Scientist: The site on this bacterial thioredoxin-dependent peroxiredoxin has a tryptophan in a loop, right beside a cysteine. How does our minibinder meet it?

The target sequence is MSVTIRDQSEQLKAASAERLPAEVVAVFDQSIQDLLEQGVPADAIKVGDTLESFSLDDATSTPVTLDSLVETGPAVIVFYRGGWCPYCNLALRTYQRELLPELAGFGARLVAVSPQSPDQSLSTVEKAALEFTVLSDPGSRVARRVGIAFQQADEVLDAQRKLGLDLAQVNAEGSVSLPRPTVLIVDADRTVRFVEIQPDYTARTEVAEILSALAGMANDRA

The starting binder is MSLFDFVDDEELKELIEKMEKKLEELMKKIREEAKKKGLSEFQGQFYNWGEIFKLFDEFAEEVKKRGFPPEAELLFYPIYFEVMSQ

Colleague: The binder's W49 lies against that tryptophan, the target's W84, and hydrogen-bonds to its backbone. The binder's second helix runs on past the target's N89, K127 and R93, while its third covers the target's N-terminal helix. All structures and binding changes here are computed predictions, not observations.

Scientist: What does F42L+D57E do to the binder?

Colleague: The calculation rates it about the same, so the start remains the working design. The smaller L42 still touches the target's L163 but loses L20 and P21. E57 keeps a salt bridge to the target's R93, though not to R97.

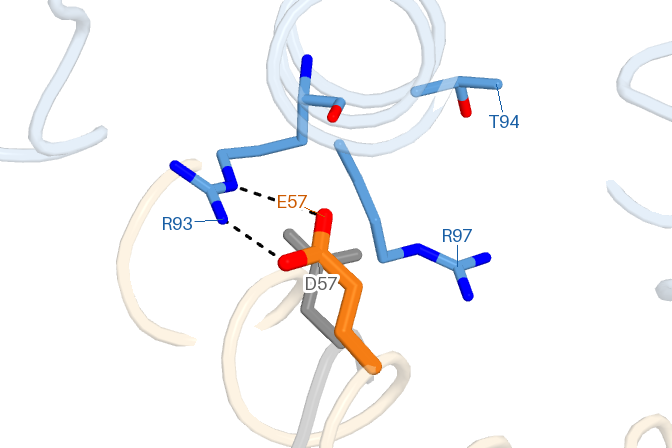
D57E near the target's R93 and R97, with the old side chain gray, the new one orange and target residues blue. Here and below, any dashes link polar atoms that lie close in one sampled model; the text counts only contacts that most of the models share.

Scientist: How about K54F+Y77N?

Colleague: That is expected to be a much weaker binder, with no reliable placement on the target. K54 had reached the target's R93, A128 and K127 backbone, while Y77 covered its Q8, Q11 and L12. Asparagine may be too small to replace that ring, but either mutation could be responsible.

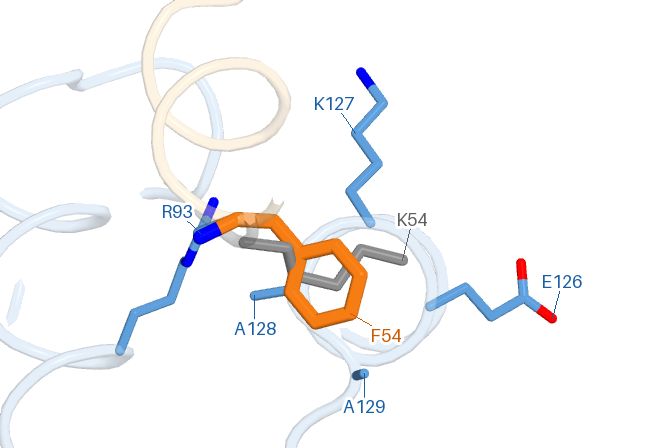
K54F beside the target's R93, K127 and A128.

Scientist: And G50P+P70S?

Colleague: The calculation strongly disfavors it. G50 makes a backbone hydrogen bond to the target's N89. Proline, which has no amide hydrogen, loses that bond and presses against the target's N89, K127 and A128. The binder's E51 also loses its backbone bond to K127. S70 gains a bond to the target's M1 backbone, apparently too little to compensate.

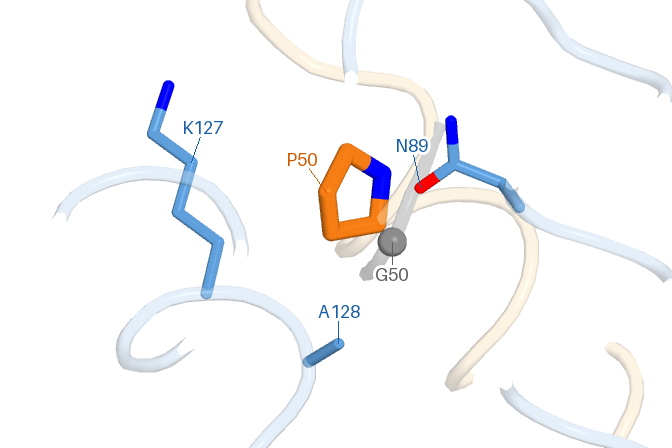
G50P among the target's N89, K127 and A128.

Scientist: What happens with E51S+F53K+L74I+Y77W?

Colleague: A far weaker binder is expected, and no dependable pose emerges. F53 had nestled among the target's L12, P86, N89, L90 and R93, where lysine would put a positive charge beside greasy residues and an arginine. That is a plausible cause, though E51's salt bridge to the target's K127 is removed too.

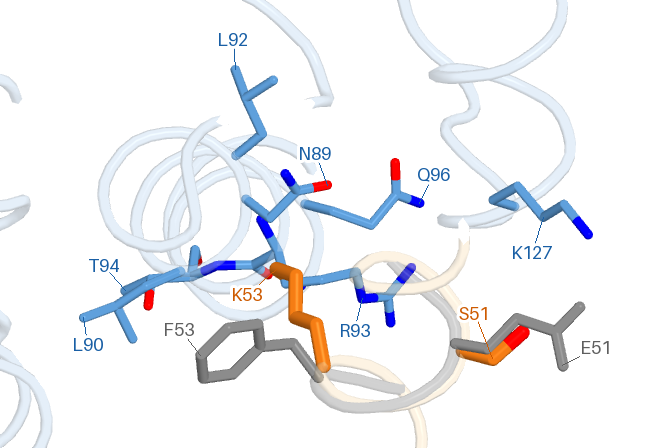
F53K and E51S overlaid on the earlier pose, near the target's L90, R93 and K127.

Scientist: What of Q43Y+G50Q+E51D+L74D?

Colleague: It is heavily disfavored by the calculation, which cannot dock it convincingly. Q43 had hydrogen-bonded to the backbone of the target's G164. Glutamine may crowd the space at binder position 50, and D74 puts an acid where leucine touched the target's V3 and D7. These effects can't be separated.

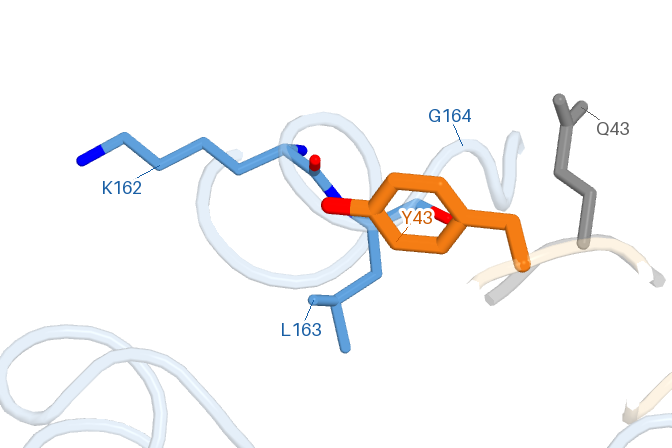
Q43Y overlaid on the earlier pose, by the target's L163 and G164.

Scientist: Suppose we take G50P+F56A?

Colleague: Expect a much weaker binder. Proline again forfeits the bond to the target's N89, and A56 no longer reaches its Q8. The binder shifts, losing hydrogen bonds to the target's G164 and K127 despite a new salt bridge from E73 to the target's R97.

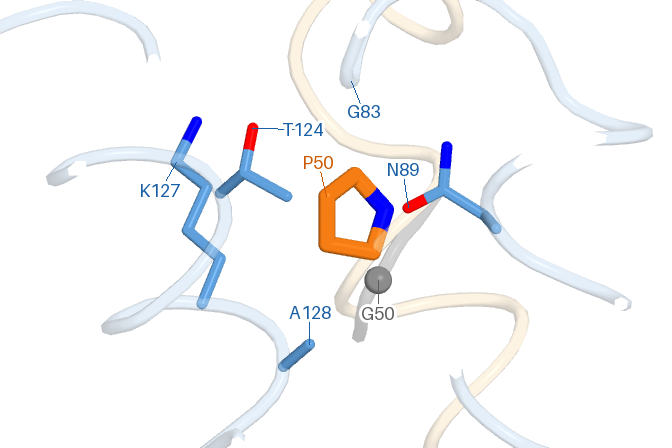
G50P with the target's N89, K127 and A128.

Scientist: What about K64R+F81A?

Colleague: This is expected to be a stronger binder and becomes the working design. Neither lysine nor arginine at 64 steadily touches the target. A81 only grazes the target's A15, which the binder's Y80 now rests against, and E51 loses its salt bridge. The contacts don't explain the gain.

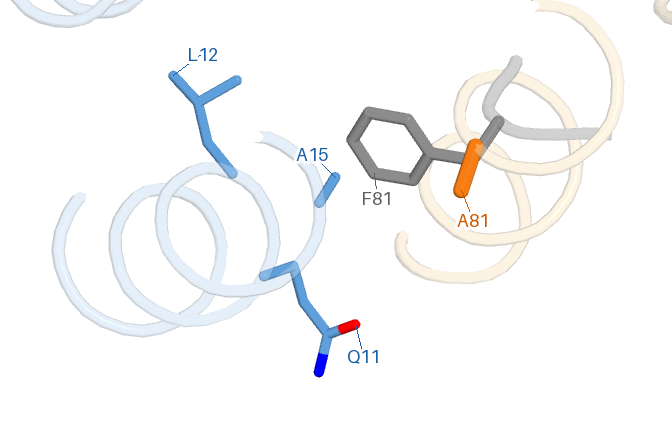
F81A facing the target's Q11, L12 and A15.

Scientist: On that background, F4D+G50P?

Colleague: The calculation disfavors it. Binder position 4 has no lasting target contact either way, so proline is the likelier cause. The backbone bonds from positions 50 and 51 to the target's N89 and K127 disappear, although the binder's Y47 picks one up to K127.

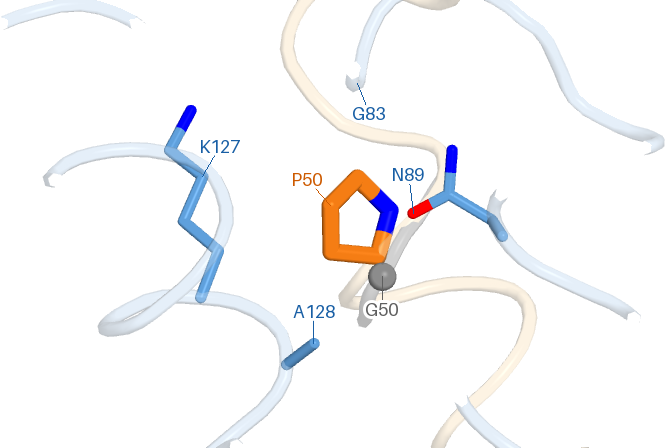
G50P next to the target's N89, K127 and A128.

Scientist: How does F46M+E51D+Y77D+Y80M fare?

Colleague: Far weaker binding is expected. M46 keeps the target's W84 and L165 but loses L163, while D51 forms a salt bridge with its K127. D77 retains only the target's Q11, and M80 leaves its A15. Stripping both rings from the binder's third helix may be the main cost.

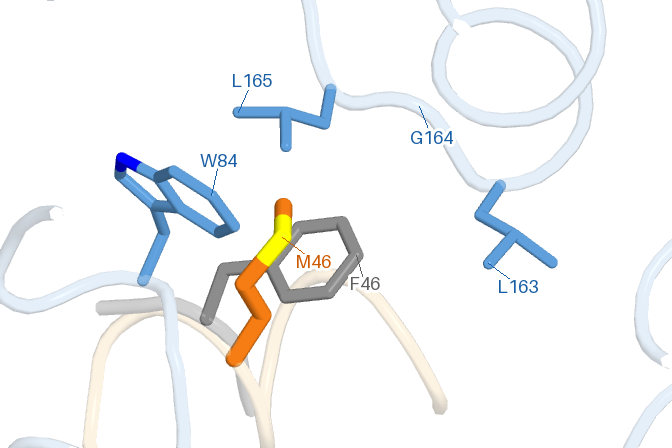
F46M against the target's W84, L163 and L165.

Scientist: And F46I+G50P?

Colleague: It too is disfavored by the calculation. I46 touches the target's W84 and L163 but not L165, and hydrogen bonds to its N89, K127 and G164 are lost. Given proline's poor showing with other partners, this says little about isoleucine.

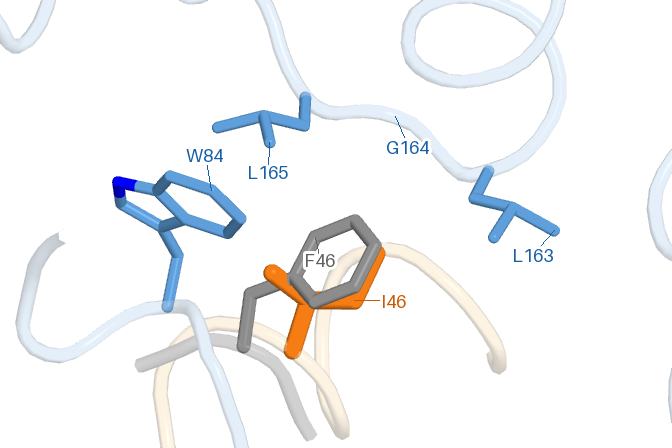
F46I near the target's W84, L163 and L165.

Scientist: What comes of F53M+E73L?

Colleague: The expectation is a weaker binder. Methionine holds the target's N89, L90 and R93 but misses L12 and P86, suggesting it fills the pocket less well than a ring. L73 drops glutamate's hydrogen bonds to the target's S2 and V3, and the binder's W49 lets go of W84.

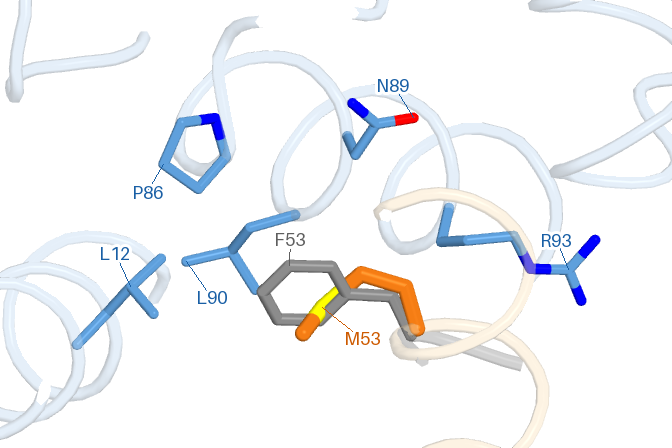
F53M among the target's L12, P86, N89, L90 and R93.

Scientist: How about F46H+E51Q+E71A+L74Q?

Colleague: The calculation disfavors that by a wide margin. Q51 preserves the contacts with the target's K127, and position 71 hardly touches the target. But H46 loses the target's W84 and L165, and Q74 loses its D7 and Q8. Making these two hydrophobic positions polar probably hurts.

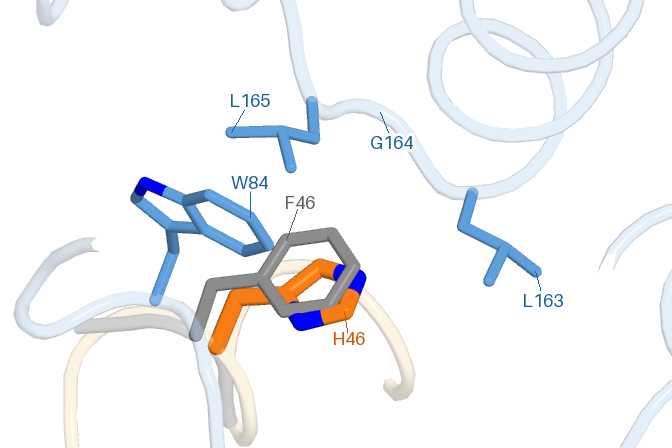
F46H beside the target's W84, L163 and L165.

Scientist: And K54Y+Y77D?

Colleague: It is expected to be a far weaker binder, without a credible bound position. As with K54F+Y77N, a ring replaces the lysine lying on the target's R93 and A128, while a short polar residue replaces the ring over its L12. The two effects remain entangled.

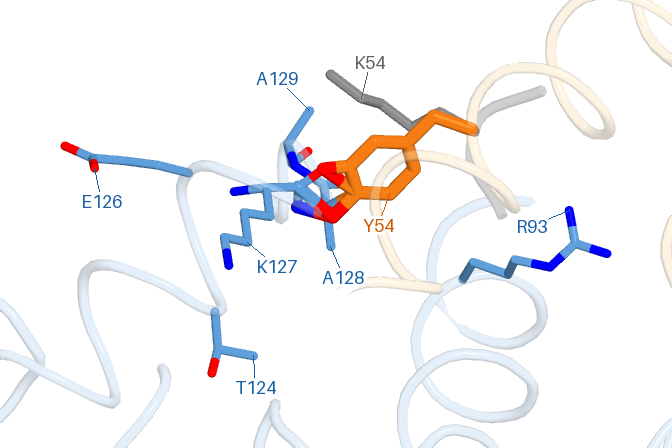
K54Y near the target's R93, K127 and A128.

Scientist: What does E51M+F53Q+K54F+A81F give?

Colleague: A design disfavored by the calculation. M51 keeps its backbone bond to the target's K127, and F81 returns to its A15. F54 finds room against the target's R93 and A129, so a ring there can be accommodated. Q53 hydrogen-bonds to the target's Q8 but abandons L12, P86 and N89. As with F53M, the binder's W49 leaves W84, hinting that F53 helps seat it.

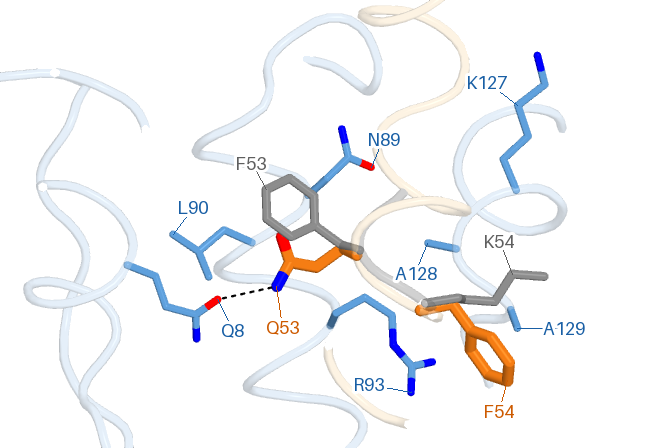
F53Q and K54F with the target's Q8, L90, R93 and A129.

Scientist: What about F46I+K54V+A60V+Y77F?

Colleague: The calculation favors it, and it becomes the working design. F77 still covers the target's Q8, Q11 and L12 without tyrosine's hydrogen bond, suggesting that the ring is what counts. V54 keeps the target's R93 and A128, V60 adds contact with its R97, and the binder's F56 now reaches the target's L90. I46 only brushes the target around W84 and L165. No single mutation can be given the credit.

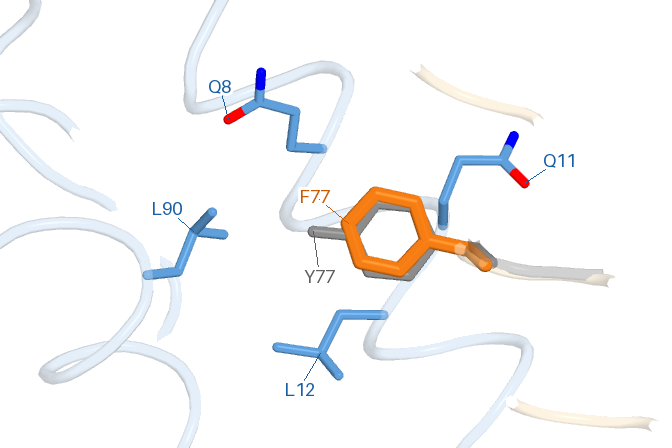
Y77F by the target's Q8, Q11, L12 and L90.

Scientist: Which design comes out best overall?

Colleague: That one, carrying F46I+K54V+A60V+K64R+Y77F+F81A. It is expected to be a stronger binder than the start, and its interface is confidently modelled. Here R64 forms a salt bridge with the target's E98, although it also sits near the like-charged R97.

Its sequence is MSLFDFVDDEELKELIEKMEKKLEELMKKIREEAKKKGLSEFQGQIYNWGEIFVLFDEFVEEVRKRGFPPEAELLFFPIYAEVMSQ

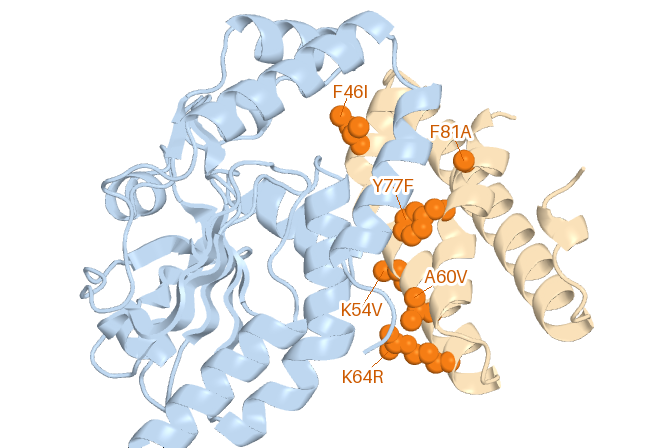
The final complex, with the target pale blue, the binder pale orange and side chains that differ from the start as orange spheres.

Scientist: So what does this target want from a binder?

Colleague: The predictions favor a core of binder W49 against the target's W84, F53 between its L12, P86 and L90, and glycine at 50, which leaves the backbone at 50 and 51 free to bond with the target's N89 and K127. They also favor phenylalanine or tyrosine at 77 and leucine at 74 over the target's N-terminal helix.

Around that core, the best design keeps Q43 bonded to the target's G164 and an acid at 57 facing its R93 and R97. Valines at 54 and 60 fit along those arginines, isoleucine is tolerated at 46, and 81 needs no ring.

The calculations argue against proline at 50, replacing the ring at 53, and small or polar substitutes at 46, 74 and 77. Because mutations always come in groups, each of these preferences is an inference.